Mutations in a minibinder against a Coprinopsis DUF636 protein

The target is a DUF636 domain-containing protein from the fungus Coprinopsis, or possibly one domain of it. The binding site combines an exposed strand near its C-terminus, several lysines and an arginine, and a largely hydrophobic patch. All structures and binding effects described here are predicted by computation, and none has been measured.

Target sequence: MATKTYDGNCLCGGVAWQIQGEPFTYVICHCVNCKKSGGGPFQANAFFKPQNVNVIKGKDLVKDYVDGDTKSGNAITRSFCSNCGSSLFISPAAGGITIVHSANIKGSEAWVPRKEFFGHDKCNWLGEIKFQPKKVAIVGML

Starting binder sequence: QKLRARIEASKDSLYIEISLGNTTLEFRLEGGTYYLYYNGRRYRIIADDAQDAIEAAFKFLFAKANARPKDAERMDAELFKVYSYLNFLQ

This is the structural model for those sequences.
């Protein structure tokens, strides 16, 4: 039951947080809004229980943008650092999860994503991304 | 043709009714086992976790409904909604 603690911070270091444990899911998102928000060809999104993500520095620097134009139809809040502009968190209006951009988490380079979302928006120059292997079967019941 | 998912979740169980147009199935997590109910039949989904099982159920539905590749965007949007409920599973 011992869990590893991960440290995260924005580009300027003004906002810092600690995370208890690994993400319960980790995905690549190719949607246009994630690309715009993160400034890259996709966004690597790590999902946590909100109680496991604790902002320890710079809460007053965190600003929110409510994004109502989502592919799911549900509003989300995109949090960023007001000093350096780093995109930090995504929080669905329904609650229940906190998404942290893995680039801001020290040690996240060792994590392998489960899947990618919205692949029709994937930049065509990107190669195939390595994902966690899946073992899935559907068997009939008699 | 509209993709819809209705979700009921508790600590130890998950129920998802999934439909695409006139094609419908039910996904259930009961007693640690993943089930899929379609057209009067029950199937067992063997998967490492609920996320893989639910994705398999969506893919099963899309195959039975003869869904087009363009419908994958809708599948991803519904899967994202389902992922918010995973926090409530043990």
């Amino acid at each position: 039951m011992a869990t590893k603690t991960y440290d995260g911070n924005c580009l300027c270091g003004g906002v810092a947080w600690q995370i208890q444990g690994e993400p319960f899911t980790y995905v690549i998102c190719h949607c246009v809004n994630c690309k715009k928000s993160g400034g890259g060809p996709f966004q690597a999104n790590a999902f946590f229980k909100p109680q496991n993500v604790n902002v320890i520095k710079g809460k007053d620097l965190v600003k929110d943008y409510v994004d109502g134009d989502t592919k799911s139809g549900n509003a989300i809040t995109r949090s960023f650092c007001s000093n350096c502009g780093s995109s930090l968190f995504i929080s669905p209006a329904a609650g229940g999860i906190t998404i942290v951009h893995s680039a801001n988490i020290k040690g996240s380079e060792a994590w392998v994503p489960r899947k990618e979302f919205f692949g029709h928006d994937k930049c065509n120059w990107l190669g195939e991304i390595k994902f966690q292997p899946k073992k899935v079967a559907i068997v009939g019941m008699l | 043709q509209k993709l819809r998912a209705r979700i009921e979740a508790s600590k130890d169980s998950l129920y998802i009714e999934i439909s695409l147009g006139n094609t419908t199935l039910e996904f259930r997590l009961e007693g640690g086992t993943y089930y899929l109910y379609y057209n009067g039949r029950r199937y067992r989904i063997i998967a490492d976790d609920a996320q893989d099982a639910i994705e398999a159920a969506f893919k099963f539905l899309f195959a039975k409904a003869n869904a087009r590749p363009k419908d994958a965007e809708r599948m991803d949007a519904e899967l994202f909604k389902v992922y918010s409920y995973l926090n409530f599973l043990q």

The 90-residue binder pairs its fifth strand with target residues Ala137 to Val139. Its first helix faces target Arg114, Lys115 and Lys134, and its second crosses target Phe47, Phe117 and Phe118. Every mutation is in the binder, and each mutant is made from and compared with the current lead, initially the starting design.

1. R42K+E73D+F88K makes the modelled interaction stronger. On the second helix, Lys88 hydrogen-bonds to the backbone of target Ala94, where phenylalanine made no lasting contact. Asp73 keeps the salt bridge to target Lys71 but gives up His120 and lies near the like-charged Asp121. On the strand, Lys42 adds a backbone hydrogen bond to target Met141. All three are carried forward, their separate contributions unknown.

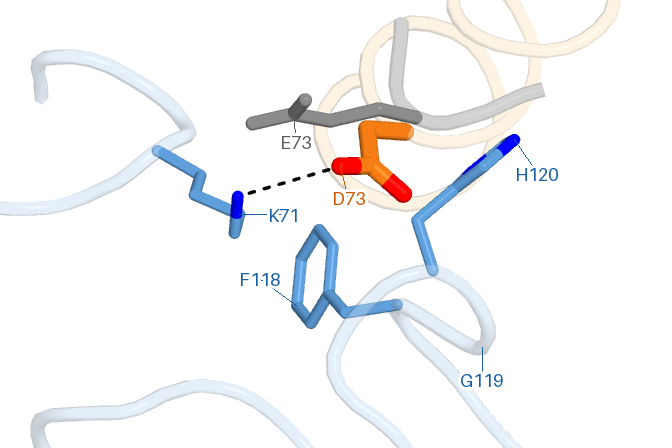
E73D beside target Lys71, Phe118 and His120, with the old side chain gray, the new one orange and target residues blue. Here and below, any dashes link polar atoms that lie close in one sampled model; the description keeps to bonds found in a majority of the models.

2. With A47W+D73H+S84Y, the modelled interaction gets much weaker. His73 rests against target His120 and forfeits the Lys71 salt bridge, a plausible cost of removing the charge. Tyr84 reaches target Ala94 and Ile97, but neighbouring binder Phe80 loses Ile97, suggesting crowding. Trp47, in a loop, hardly engages the target.

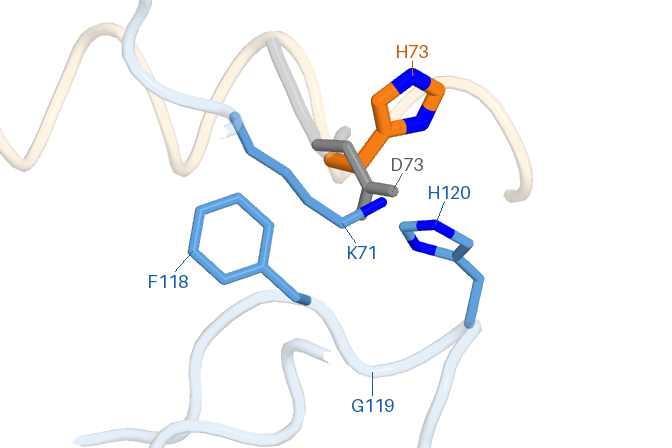
D73H with target Lys71, Phe118 and His120.

3. I45W+S84M also leaves the modelled interaction much weaker. Trp45 adds target Val136 to its Ile138 contact, and Met84 meets target Pro92 and Ile97, which serine only grazed. However, the backbone bond from binder Lys42 shifts from target Met141 to Leu142, so the added bulk may disturb the strand pairing.

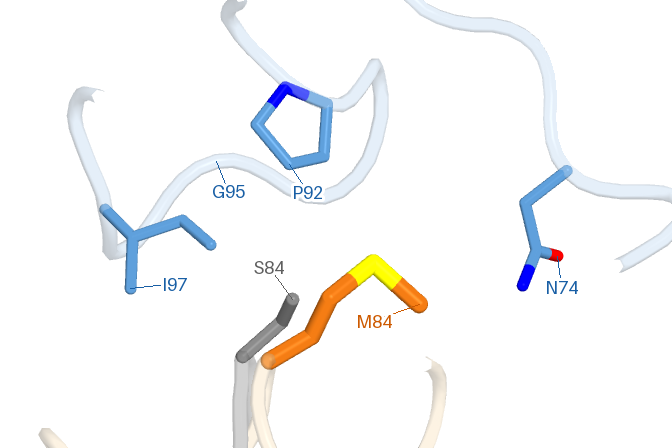
S84M with target Pro92, Gly95 and Ile97.

4. For A56V+A77P+S84Q, the modelled interaction is much weaker, and no reliable binding arrangement emerges. Ala77 sat against target Ser72 and Phe118, and proline, lacking a backbone amide hydrogen, could distort the second helix there. The larger side chains at 56 and 84 may also contribute.

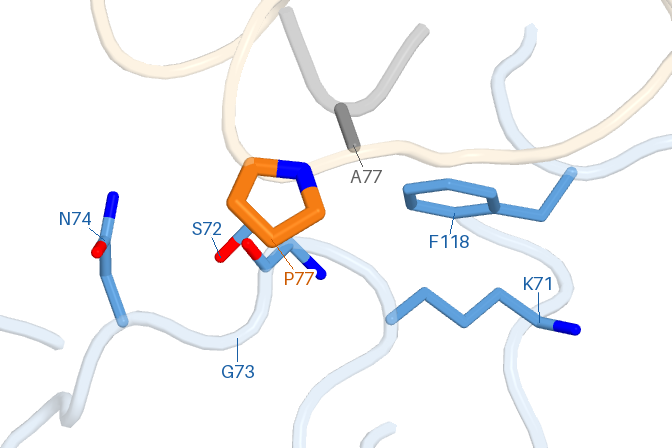
A77P overlaid on the earlier design's pose, with target Ser72, Asn74 and Phe118.

5. A5E+Q51E+D73E weakens the modelled interaction. On the first helix, Glu51 gains a salt bridge to target Arg114 but loses the hydrogen bond to the Phe24 backbone, perhaps because a carboxylate cannot donate one. Glu73 still pairs with target Lys71, and position 5 stays outside the interface. The contacts single out no cause.

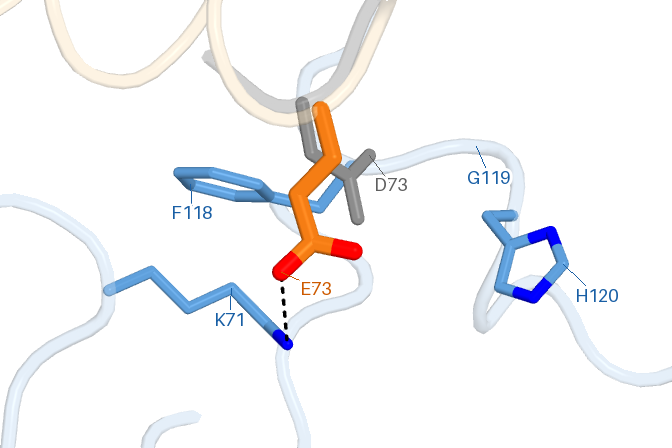
D73E with target Lys71, Phe118 and His120.

6. The Y43V+D52Y mutant has a weaker modelled interaction. Val43 keeps target Ile138 and reaches Met141, but no longer covers Val139 and Gly140. Tyr52 lies against target Arg114 and Lys134 without aspartate's salt bridges to them. Lost strand coverage and lost charge pairing could both matter.

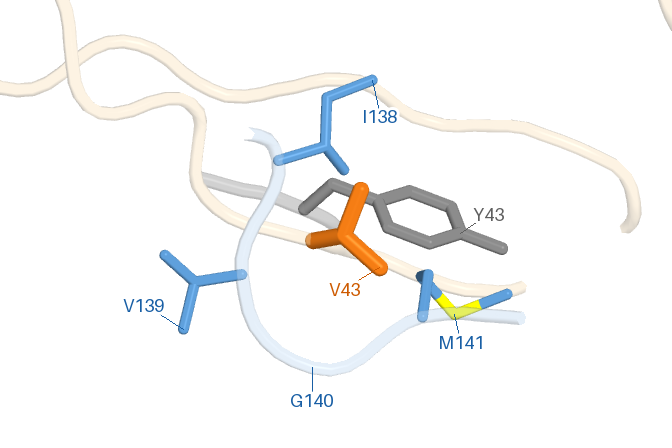
Y43V with target Ile138, Val139, Gly140 and Met141.

7. The Y83W+S84A mutant has a stronger modelled interaction. Both residues, on the second helix, previously only skimmed the target. Trp83 now lies against target Thr25, Arg114 and Phe117, while Ala84 meets Ile97. The broad indole probably fills space that tyrosine left open, and alanine offers a small, helix-favoring nonpolar surface. The pair joins the current lead.

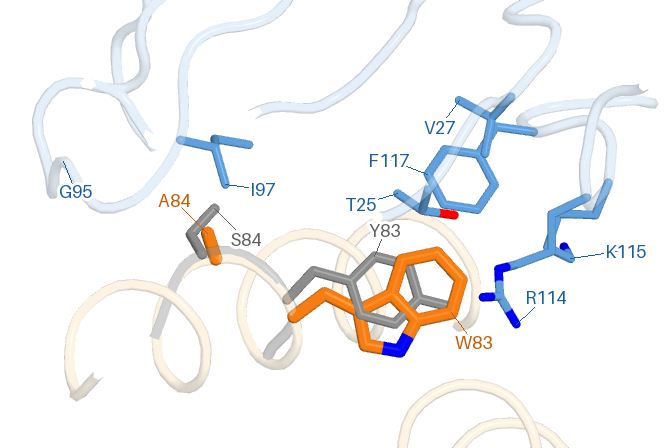
Y83W+S84A with target Thr25, Ile97, Arg114 and Phe117.

8. After A56I+Q90E, the modelled interaction gets weaker. Ile56, on the first helix, presses against target Val136, Ala137 and Ile138, but binder Ile45 loses Ile138. The larger residue may displace existing packing. Terminal Glu90, like glutamine, scarcely reaches target Lys49.

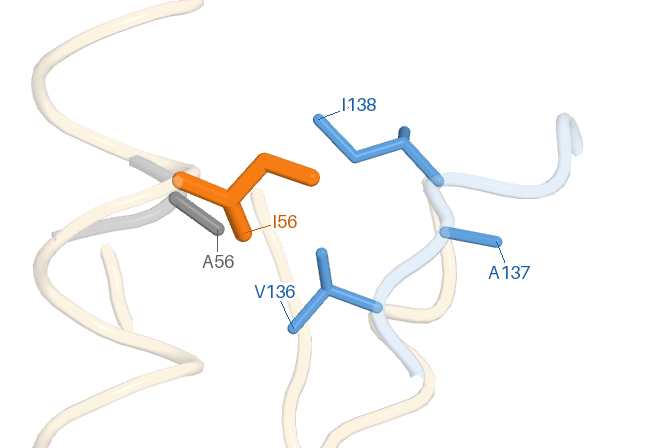
A56I with target Val136, Ala137 and Ile138.

9. I46K+F60A leaves the modelled interaction essentially unchanged, and the current lead stays. Lys46 keeps the backbone bond to target Ala137, which needs no particular side chain. On the first helix, Ala60 touches target Met141 in place of Ile138. Binder Leu36 picks up Ile138, possibly compensating for the missing ring.

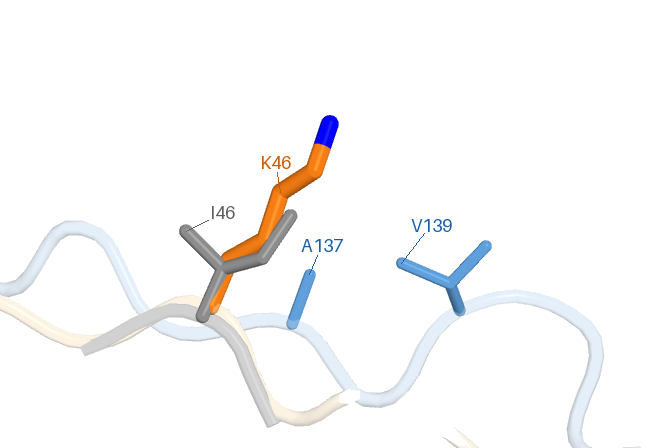
I46K with target Ala137 and Val139.

10. With D76Y+A77M, the modelled interaction becomes much weaker. Tyr76 still contacts target Phe117 and Phe118, but loses the Lys115 salt bridge and the hydrogen bond to the Phe118 backbone. Met77 trades target Ser72 and Phe118 for Asn74. Hydrophobic bulk seems a poor substitute for these short residues on the second helix.

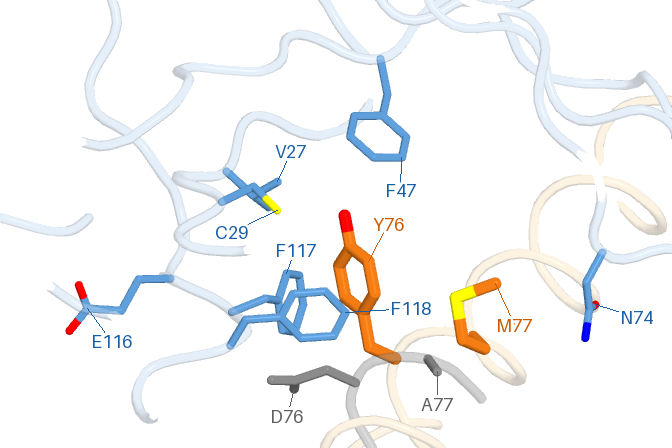
D76Y+A77M with target Asn74, Phe117 and Phe118.

11. E8R+Q51Y makes little difference to the modelled interaction and is not retained. Tyr51 replaces glutamine's hydrogen bonds to target Phe24, Thr25 and Arg114 with packing against Phe24, apparently an even exchange. Position 8, on the first strand, has no lasting target contact with either charge.

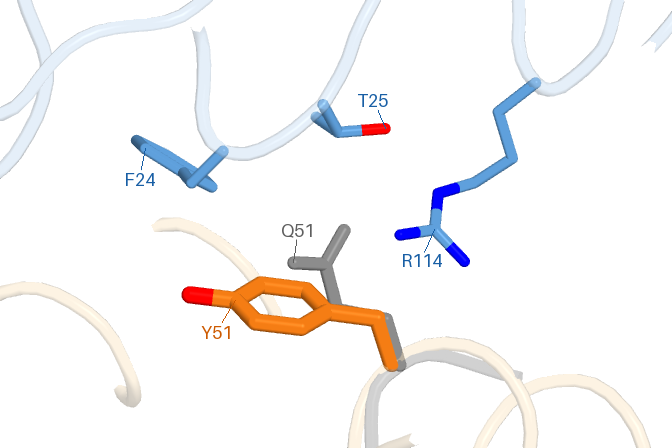
Q51Y with target Phe24, Thr25 and Arg114.

12. K42S+D49T+A56M gives a weaker modelled interaction. Ser42 keeps the backbone bond to target Met141 but not the packing, and Thr49, in a loop, loses the salt bridge to target Arg114. Met56 reaches target Val136 and Ile138 while binder Ile45 again loses Ile138, consistent with crowding at position 56.

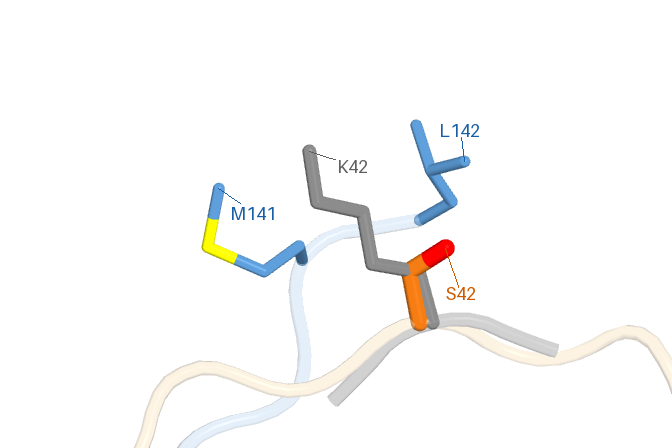
K42S with target Met141 and Leu142.

13. D48T+D52K+E55V leaves the modelled interaction much weaker, with no dependable pose. Binder Asp52 and Glu55 had paired with target Arg114, Lys115 and Lys134, whereas binder Asp48 only brushed Lys135. Removing three acids and adding a lysine opposite this basic patch probably turns attraction into repulsion.

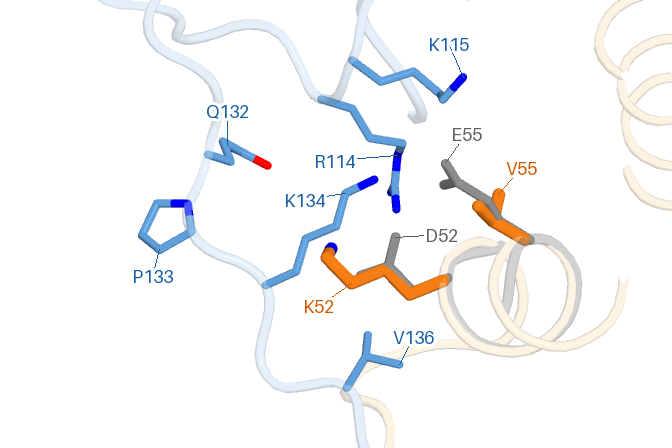
D52K+E55V overlaid on the earlier design's pose, with target Arg114, Lys115 and Lys134.

14. Under A47V+Q51M+D76W, the modelled interaction gets weaker. Val47 gains target Val136, but Met51 loses glutamine's hydrogen bonds and only grazes target Phe24. Trp76 lies against target Lys115 and Phe117, without aspartate's salt bridge or bond to the Phe118 backbone. As with tyrosine, a ring seems unable to replace those polar links.

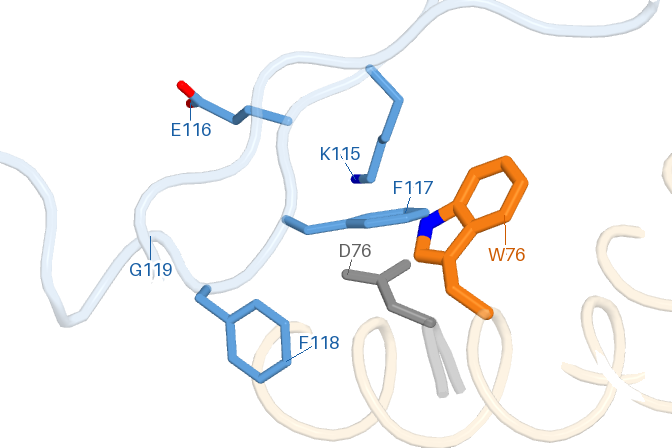
D76W with target Lys115, Phe117 and Phe118.

15. For D49N+E55D+N87K, the modelled interaction stays about level, so the current lead is kept. Asn49 loses the salt bridge to target Arg114, while Asp55 preserves those to Lys115 and Lys134. Lys87, on the second helix, exchanges a hydrogen bond to the target Gly96 backbone for packing. Binder Gln51 also loses its hydrogen bonds, suggesting they are dispensable.

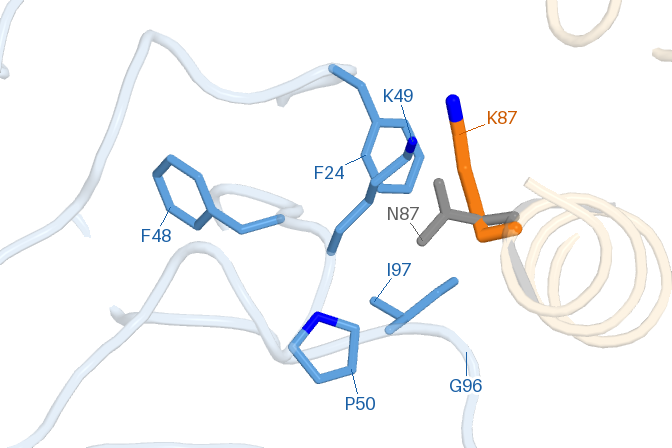
N87K with target Phe24, Lys49, Gly96 and Ile97.

16. I45V+E55D+K81L produces a much weaker modelled interaction. Val45 still touches target Ile138, and Asp55, tolerated in the previous mutant, keeps its salt bridges. Leu81 cannot make lysine's hydrogen bond to the target Ser72 backbone, and binder Asp76 loses hold of Phe118. The second helix may be less well seated.

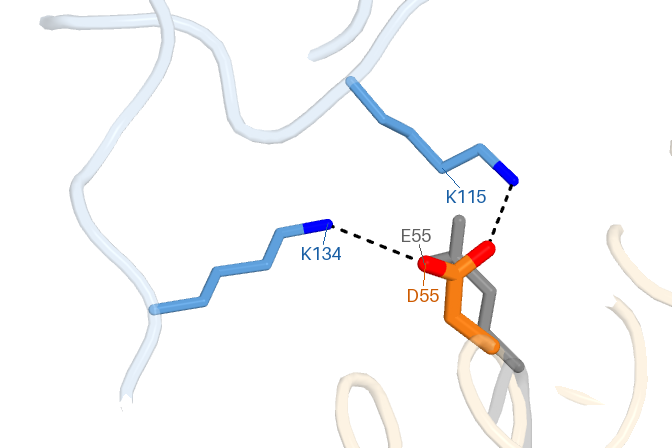
E55D with target Lys115 and Lys134.

17. With D73E+D76E+K81R, the modelled interaction is much weaker despite unchanged charges. Both glutamates keep the aspartates' contacts, but Arg81 loses target Ser72 and only skims Asn74. Binder Ala77 also loses target Phe118, and binder Phe80 loses Pro92. Longer side chains may shift the second helix, though no single mutation can be blamed.

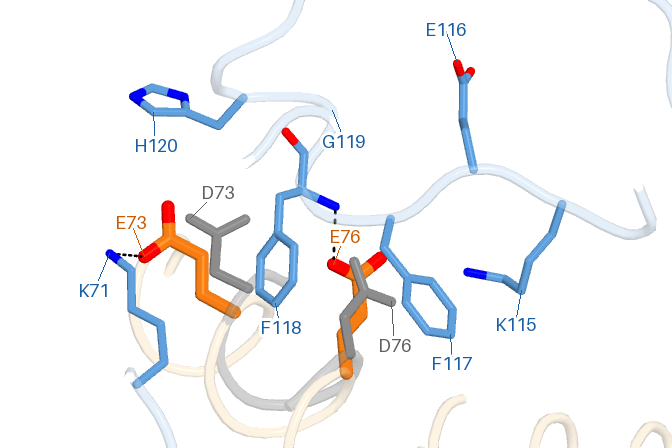
D73E+D76E with target Lys71, Lys115 and Phe118.

The best design overall is mutant 7, which carries R42K+E73D+Y83W+S84A+F88K. Its modelled interaction is stronger than the starting design's, and its interface is predicted with confidence.

Final binder sequence: QKLRARIEASKDSLYIEISLGNTTLEFRLEGGTYYLYYNGRKYRIIADDAQDAIEAAFKFLFAKANARPKDADRMDAELFKVWAYLNKLQ

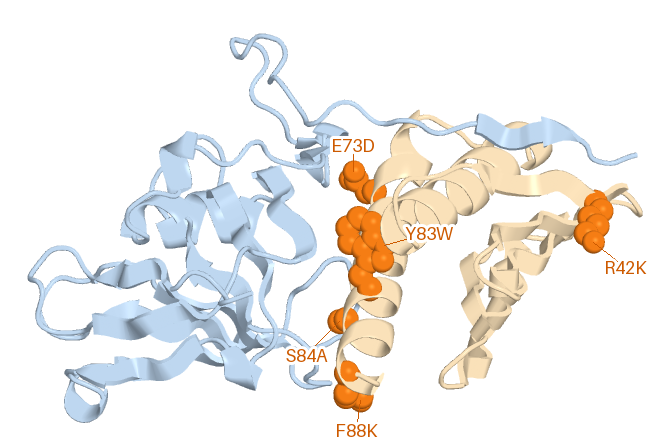
The final complex, with the target pale blue, the binder pale orange and side chains that differ from the start as orange spheres.

The predictions favor three features, inferred from mutations that were always made in combination. The first is a binder strand that pairs through the backbone of residues 42, 44 and 46 with target Met141, Val139 and Ala137, while binder Tyr43 and Ile45 cover target Ile138. The second is acidic side chains at binder positions 52 and 55, facing target Arg114, Lys115 and Lys134.

The third is a closely fitted second helix. Binder Asp73 and Asp76 pair with target Lys71 and Lys115, and binder Lys81 and Lys88 bond to the backbone of target Ser72 and Ala94. Binder Phe80 and Trp83 supply large aromatic surfaces for target Phe47 and Phe117 respectively, flanked by small Ala77 and Ala84.

Binder positions 46, 51, 60 and 87 appear more permissive. The predictions disfavor bulk at 56, 77 and 84, loss of the acid at 52, and replacement of Ile45, Asp73, Asp76 or Lys81, even by the similar residues tried.